# Shaping a Minibinder for a DUF2294 Family Protein

The target is a DUF2294 family protein from Actinomycetota, and the sequence used here may be one domain of it. Its binding site spans a helix, neighbouring beta strands and nearby loops.

Target sequence: MPDRHHSSQQSIASEIAALYKSHYGRGPTSVAVHVVPGAVVCILEDVNSPTQASLLRYGAVDVADATHQRLQIGMADEMRSIVERAVGRPVRVYVPGFNAEDGATTDTFLLDPEEFPA

Starting binder, 94 residues: SLKEFLKEQMDKFAGSKVLEYFDVVPLFIMIDKDSPYYDPDKTDEELYEIAKPIVKELEKKINKKTGKKWKLSQDVYSDEDNRIVMIEFKRIKN

Modelled complex:
Amino acid sequence: MPDRHHSSQQSIASEIAALYKSHYGRGPTSVAVHVVPGAVVCILEDVNSPTQASLLRYGAVDVADATHQRLQIGMADEMRSIVERAVGRPVRVYVPGFNAEDGATTDTFLLDPEEFPA
Amino acid sequence: SLKEFLKEQMDKFAGSKVLEYFDVVPLFIMIDKDSPYYDPDKTDEELYEIAKPIVKELEKKINKKTGKKWKLSQDVYSDEDNRIVMIEFKRIKN
């Protein structure tokens, strides 16, 4: 059960937002955290920086997408650690998603089967 | 304004249809210290009271629109980078 801070989801939301701010210069305006059997799915809103917004305005959608993807790949180990600490289970794979035109990002974490509980 | 920002974040989430598929969802609205909506002179308790009527209005709108019984609860806290308004959407099934 979560404590007064809704432990796992609060930690995930706060630490992922901080990680995006560290790498993008700003964090999302909101994070929704879904914990289901076998997965954690995070939906982040409004993560585009002013630079990415300019790239979109100039029609450079592919550059905006690629830049975001490269930063997500660079954050992968830290993203996995955040979730693993919060839920106490290993993350099998991190699956990022991004729609530059909308500015929405998903960070999906598929968890290991419960063979060796954490 | 802060109230309009909060309402925008809540309405965007509620319109995403995520509530059609889940019974409990926490939404974390992040007020970055660098944003125009951050007021260092307001306490977490003051922000809680500002958010409360907005959350109550959203609860009524969601229940009317979905025909379901949602209960929304809130918490406000801060971390190093943000003042955070958390809203838990919980479906009541009885």

In the starting design, the binder's first strand pairs with target residues Thr29 to Val33, while its helices, loops and second strand add contacts on either side. All structures and binding effects described here are computed, not measured. Each trial mutates the template, meaning the best design so far, and is compared with it.

## Trial 1

The mutation p.Lys90Glu reverses a charge in the binder's third strand, where Lys90 has no lasting target contact. As a result, predicted affinity decreases sharply, and the template is kept. No reliable binding pose emerges. Interface contacts do not explain this, though the new charge may disturb the binder's own fold.

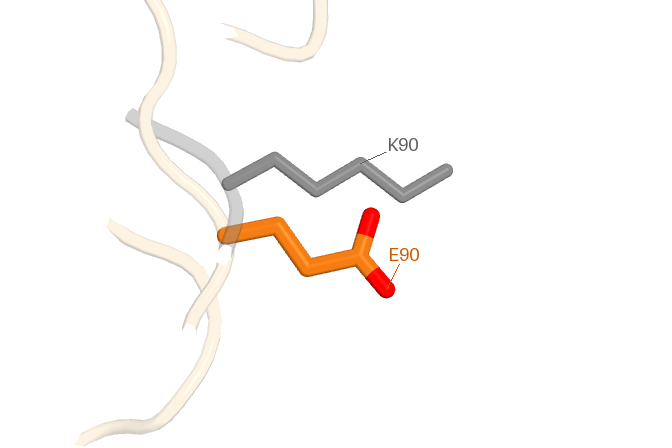
The site of p.Lys90Glu has no target residue close enough to draw; close-ups show old side chains in gray, new ones in orange and target residues in blue. Here and below, any dashes link polar atoms that lie close in one sampled model; the discussion ignores those that don't recur across predictions.

## Trial 2

The pair p.Met30Pro/p.Asp79Pro alters the binder's first and second strands. Met30 forms a backbone hydrogen bond with target Thr29 and packs against Thr29, Ser30 and Val31, while Asp79 hydrogen-bonds to target Ser14. The model suggests that affinity ends up far lower than before, so both are discarded. The complex cannot be placed with confidence. Proline lacks an amide hydrogen and restricts the backbone, so either substitution could disrupt strand pairing.

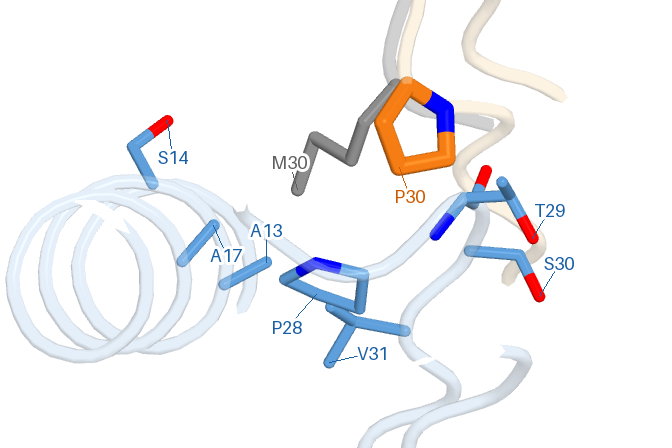
Mutation p.Met30Pro, with the variant laid onto the earlier pose, is shown near target Ala13, Thr29, Ser30 and Val31.

## Trial 3

In the binder's first strand, p.Ile29His replaces a residue that only grazes target Thr29 and Ser30. The variant is annotated as strongly affinity-lowering in the prediction and is dropped. It has no dependable pose. Isoleucine favors strands and may support the binder's core, a role that polar histidine would fill poorly.

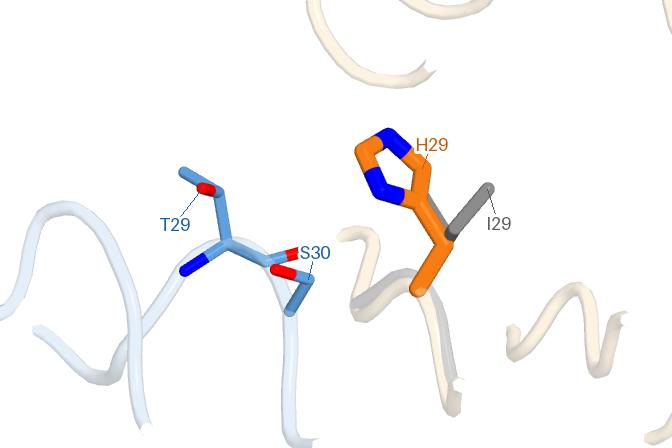
Mutation p.Ile29His is shown beside target Thr29 and Ser30.

## Trial 4

Next comes p.Lys12Tyr/p.Asp81Tyr. Lys12, in the binder's first helix, packs against target Glu45 and forms a salt bridge with it; loop residue Asp81 rests against target Lys21. Provided both tyrosines are present, the binder's hold is expected to loosen, so the template stays. Tyr12 still touches Glu45 without the salt bridge, and Tyr81 contacts target Ala18 instead of Lys21. Lost charge complementarity at either position is a plausible cause.

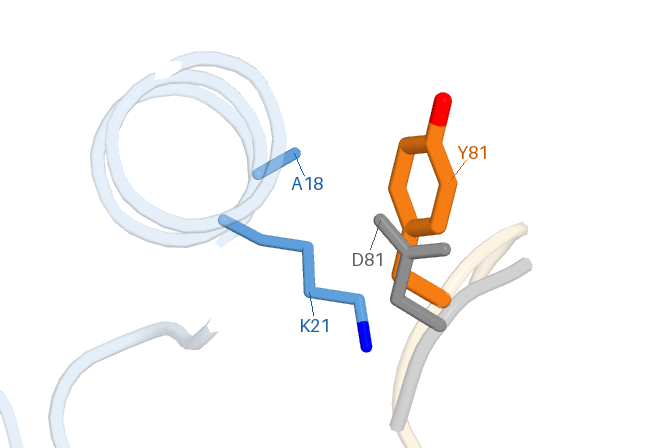
Mutation p.Asp81Tyr is shown with target Ala18 and Lys21.

## Trial 5

In p.Gln9Ile/p.Met86Lys, the binder's first-helix Gln9 hydrogen-bonds to target Thr29, whereas third-strand Met86 has no persistent target contact. The computed annotation for the pair is roughly affinity-neutral, and it is not adopted. Ile9 packs against Thr29, and Lys86 brushes target His6 and Gln10. Packing may substitute for the hydrogen bond, although the two mutations could also offset each other.

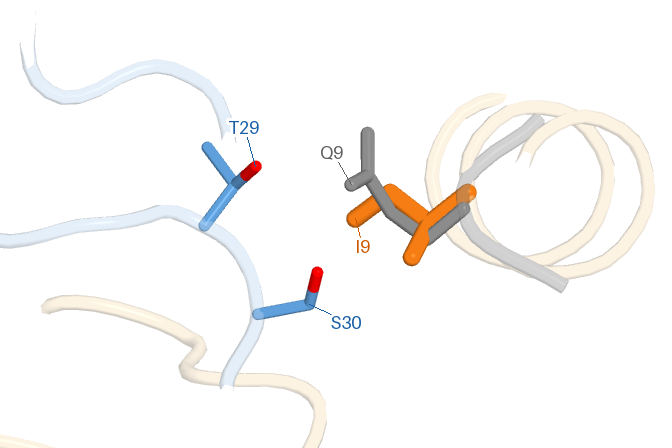
Mutation p.Gln9Ile is shown with target Thr29 and Ser30.

## Trial 6

The mutation p.Asp34Pro changes a binder loop residue that forms a salt bridge with target Lys21. As a result, modelled affinity falls steeply, and the template is unchanged. No convincing pose remains. Proline removes the charge, but its rigid backbone may matter more, by distorting the loop that follows the pairing strand.

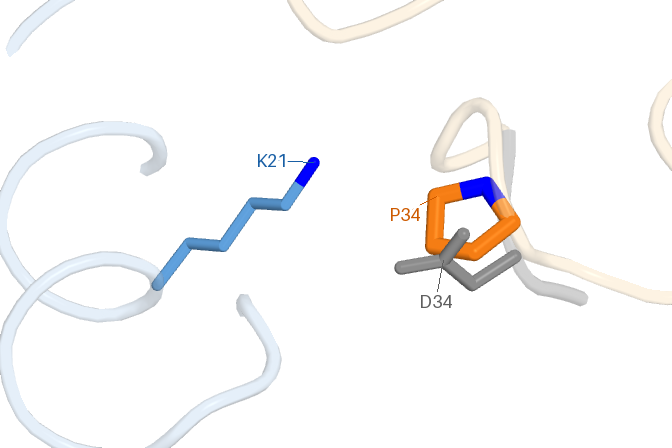
Mutation p.Asp34Pro is shown with target Lys21.

## Trial 7

In the loop before the binder's first strand, p.Phe22Ile replaces a ring that lies against target His34 and Val36. The model suggests that this leaves affinity higher than before, and the variant becomes the template. Ile22 touches only His34, and binder Phe28 loses its packing against target Val31. These losses do not explain the gain; a compact, branched side chain may simply fit the loop better.

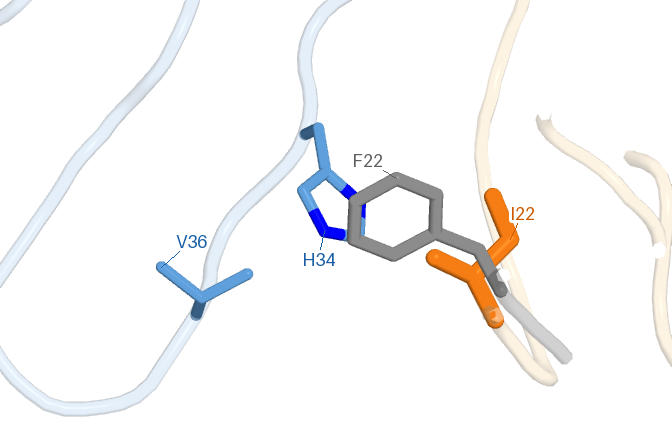
Mutation p.Phe22Ile is shown with target His34 and Val36.

## Trial 8

The mutation p.Gln9Asn shortens the binder helix side chain that hydrogen-bonds to target Thr29. This variant is annotated as affinity-lowering by the model and is set aside. Asn9 hydrogen-bonds to target Thr29 and Ser30, and binder Asp32 gains packing against target Lys21, so the contacts give no reason for the decline. Asparagine's weak preference for helices may contribute.

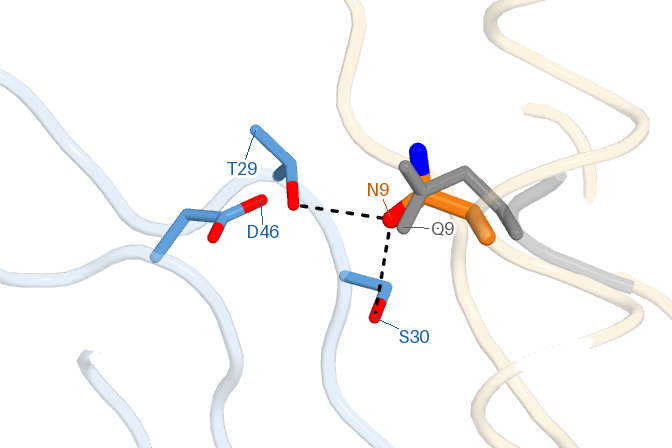
Mutation p.Gln9Asn is shown with target Thr29, Ser30 and Asp46.

## Trial 9

The pair p.Phe28His/p.Ile84Thr makes two binder strand positions more polar. Phe28 packs against target Gln9, Gln10, Ala13 and Val33 and shares a backbone hydrogen bond with Val31; Ile84 just reaches target Ser14. With both present, the hold is predicted to loosen greatly, and neither is retained.

His28 keeps the backbone bond and the helix contacts but packs against Val31 instead of Val33, while Thr84 has no stable target contact. Binder Pro26 and Met30 gain packing against target Val33 and Ala17, respectively. A polar ring may suit this partly hydrophobic surface poorly, though Thr84 could share the responsibility.

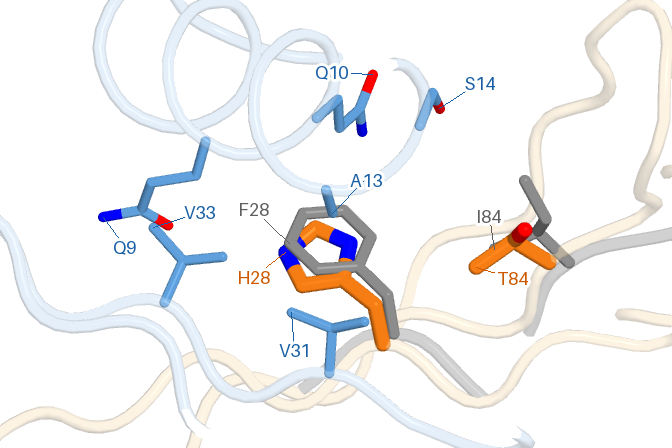
Mutations p.Phe28His/p.Ile84Thr are shown with target Gln9, Gln10, Ala13, Ser14, Val31 and Val33.

## Trial 10

On its own, p.Phe28Ser removes the binder ring that bridges the target's helix and Val33. The predicted annotation is strongly affinity-reducing, so Phe28 stays. Ser28 preserves the backbone bond to target Val31 but none of the packing. New contacts from binder Met30 to target Ala17 and binder Met86 to target Gln10 do not compensate. Together with the histidine variant, this suggests that the position needs a large hydrophobic side chain.

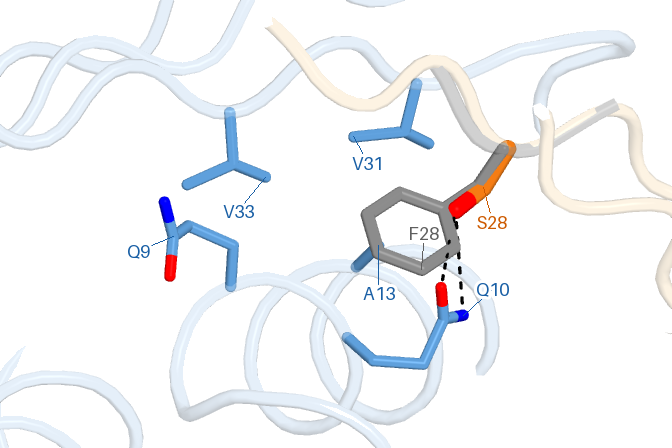
Mutation p.Phe28Ser is shown with target Gln9, Gln10, Ala13, Val31 and Val33.

## Trial 11

The mutation p.Asp32Ser affects the binder's first strand, where Asp32 forms a salt bridge with target Lys21. As a result, computed affinity decreases, and the aspartate is kept. Ser32 makes only glancing contact with Lys21, and the missing charge pair probably accounts for the loss.

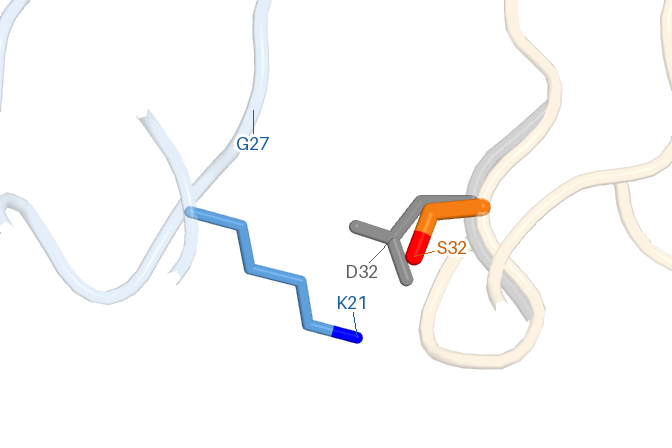
Mutation p.Asp32Ser is shown with target Lys21 and Gly27.

## Trial 12

In the current template, the binder's helical Lys12 packs against target Glu45 and forms salt bridges with Glu45 and Asp46; p.Lys12Ile makes it nonpolar. The model suggests lower affinity than before, and the mutation is not carried forward. Ile12 retains only the packing against Glu45. As the tyrosine variant also hints, this acidic patch seems to prefer a positive partner.

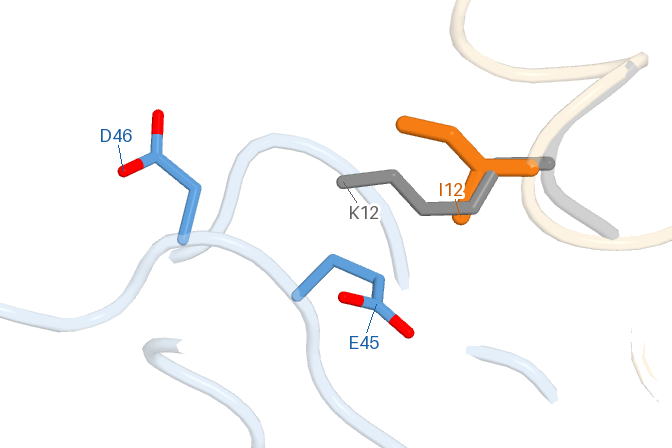
Mutation p.Lys12Ile is shown with target Glu45 and Asp46.

## Trial 13

The pair p.Phe13Trp/p.Ile22Pro changes the binder's first-helix contact with target Ala32 and its loop contact with target His34. The variant is annotated as affinity-lowering in the calculation, leaving the template in place. Trp13 packs against target Ala32, Ile43 and Glu45 and hydrogen-bonds to Ser30, and binder Phe28 regains target Val31. Pro22, however, has no consistent target contact. Losing His34 may outweigh the gains, but tryptophan's separate effect is unknown.

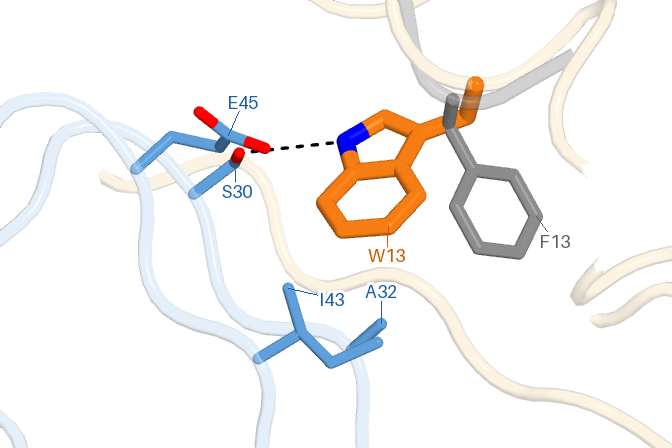
Mutation p.Phe13Trp is shown with target Ser30, Ala32, Ile43 and Glu45.

## Trial 14

Two conservative mutations make up p.Leu27Ile/p.Asp34Glu. Leu27, in the binder's first strand, packs against target Ala32, and loop residue Asp34 pairs with target Lys21. Provided both changes are present, the modelled hold loosens, so they are discarded. Glu34 preserves the salt bridge, whereas Ile27 only skims target Val31 and Ala32. Poorer packing at position 27 is a possible cause, though an effect of Glu34 on the loop cannot be excluded.

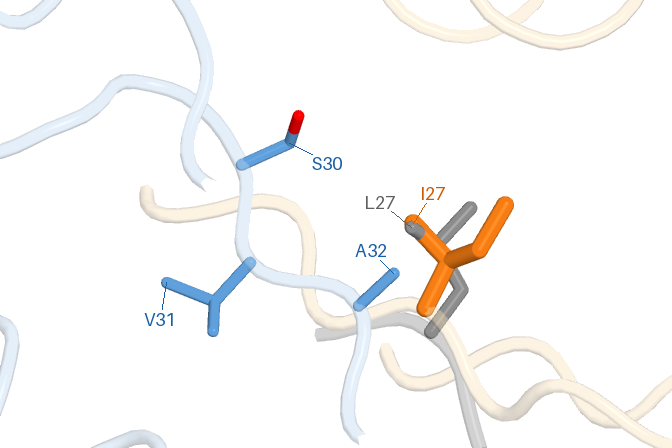
Mutation p.Leu27Ile is shown with target Ser30, Val31 and Ala32.

## Trial 15

In the binder's second strand, p.Tyr77Trp enlarges a ring that rests on target Gln10. Its computed annotation is affinity-reducing, and tyrosine is retained. Trp77 still packs against Gln10, and binder Phe28 recovers contact with target Val31. The contacts leave the decline unexplained, though the bulkier ring may fit less comfortably.

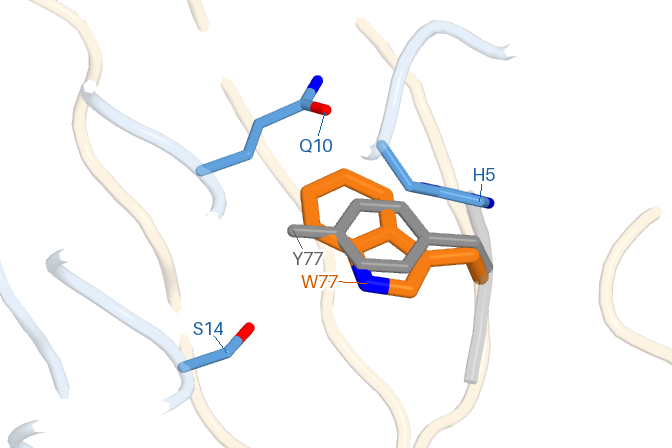
Mutation p.Tyr77Trp is shown with target His5, Gln10 and Ser14.

## Trial 16

The mutation p.Ile22Met puts a longer, flexible side chain at the binder loop position touching target His34. As a result, predicted affinity decreases, and Ile22 stays. Met22 reaches target His34 and Val36, as phenylalanine does, while binder Phe28 and Met30 gain packing against target Val31 and Ser30, respectively. Extra reach appears not to help, which fits a preference for isoleucine's compact, branched shape.

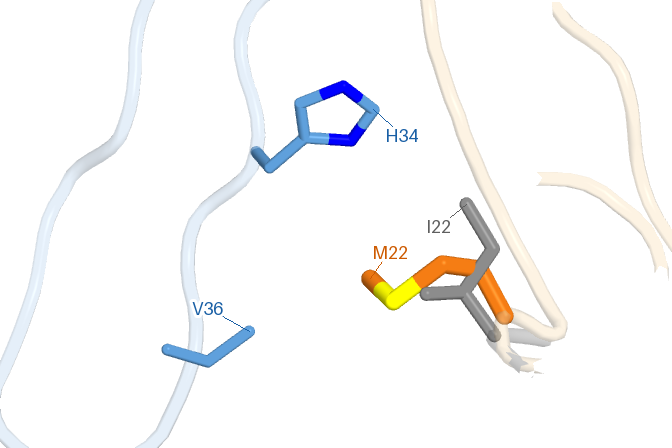
Mutation p.Ile22Met is shown with target His34 and Val36.

## Trial 17

The pair p.Lys12His/p.Ile29Asn alters the binder helix residue paired with target Glu45 and Asp46 and the strand residue lightly touching target Thr29 and Ser30. The model suggests far lower affinity than before, so the template stands. No trustworthy pose is found. Mostly uncharged histidine would replace lysine poorly, and asparagine, like histidine at position 29, may destabilize the strand. Their contributions cannot be separated.

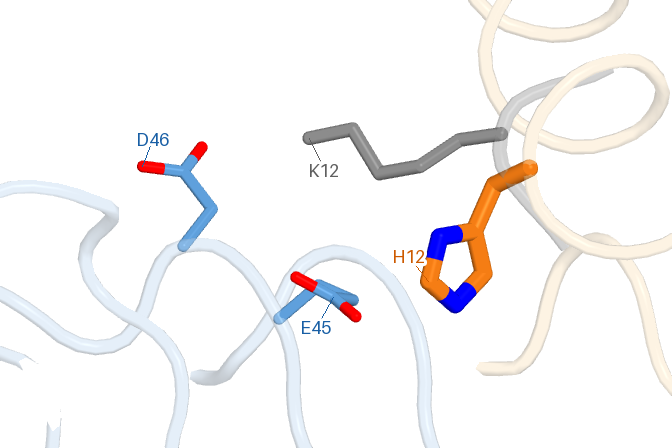
Mutation p.Lys12His is shown with target Glu45 and Asp46.

## Trial 18

The pair p.Val25Ile/p.Pro26Thr lies early in the binder's first strand. Val25 packs against target His34; Pro26 packs against target Gln9 and shares a backbone hydrogen bond with Val33. The variant is annotated as affinity-enhancing in the prediction and becomes the template.

Ile25 now covers target Ala32, Val33 and His34, while Thr26 keeps the backbone bond but loses Gln9. Binder Val24 gains a backbone hydrogen bond to target His34, and binder Phe28 regains target Val31, although binder Asp34 loses its salt bridge to target Lys21. Broader packing and a more regular strand probably help, but neither mutation can be credited alone.

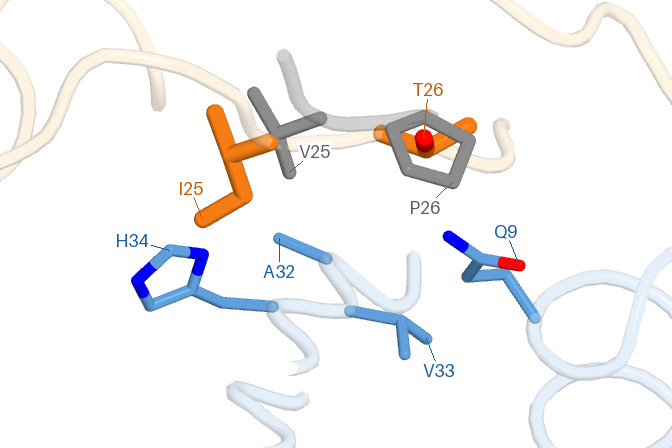
Mutations p.Val25Ile/p.Pro26Thr are shown with target Gln9, Ala32, Val33 and His34.

## Trial 19

The mutation p.Ser78Glu adds a charge in the binder's second strand, where Ser78 makes no sustained target contact. With it present, the hold is expected to loosen greatly, and it is not adopted. Glu78 likewise finds no steady partner on the target. Binder Thr26 gains packing against target Gln9, but binder Ile25 and Phe28 lose target Val33 and Val31, respectively. This suggests an indirect disturbance of the pairing strand.

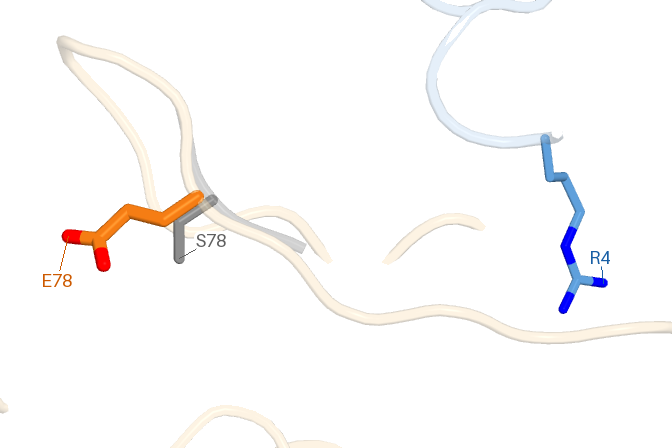
Mutation p.Ser78Glu is shown with target Arg4.

## What the target wants from a binder

The best design is the template from trial 18, carrying p.Phe22Ile/p.Val25Ile/p.Pro26Thr. It is predicted to bind far better than the starting design, with a confidently modelled interface.

Final binder: SLKEFLKEQMDKFAGSKVLEYIDVITLFIMIDKDSPYYDPDKTDEELYEIAKPIVKELEKKINKKTGKKWKLSQDVYSDEDNRIVMIEFKRIKN

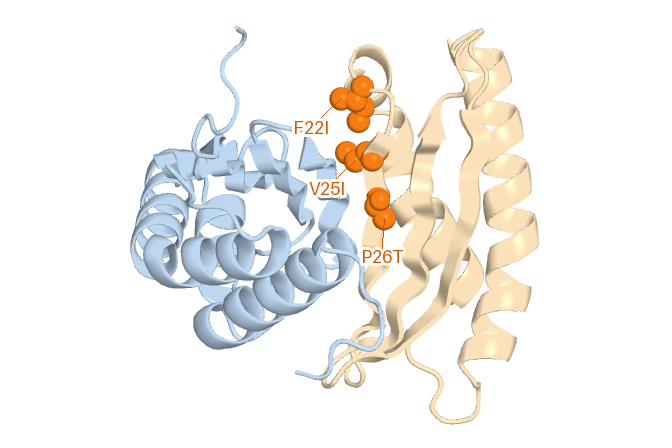
The final complex shows the target in pale blue, the binder in pale orange and side chains that differ from the start as orange spheres.

The predictions favor a regular binder strand, with residues 24, 26, 28 and 30 hydrogen-bonding through the backbone along target Thr29 to His34. They favor a large hydrophobic ring at binder position 28, between the target's helix and strand, flanked by the packing of Leu27 and Met30. Near target His34, they prefer isoleucine at 22 and the combination of Ile25 and Thr26.

Around this strand, the predictions favor a positive side chain at binder position 12 for target Glu45 and Asp46, and a negative one at 32 for target Lys21. The best design also keeps binder Asp81 against target Lys21, Asp79 against Ser14, Tyr77 against Arg4 and Gln10, Phe13 against Ala32, and Phe5 and Gln9 against Thr29.

The predictions disfavor polar residues at binder positions 28 and 29, proline at 34 or at 30 and 79 together, and glutamate at 78 or 90. Added contacts alone do not ensure better predicted binding, and positions with little target contact can still matter greatly, probably because they support the binder's shape.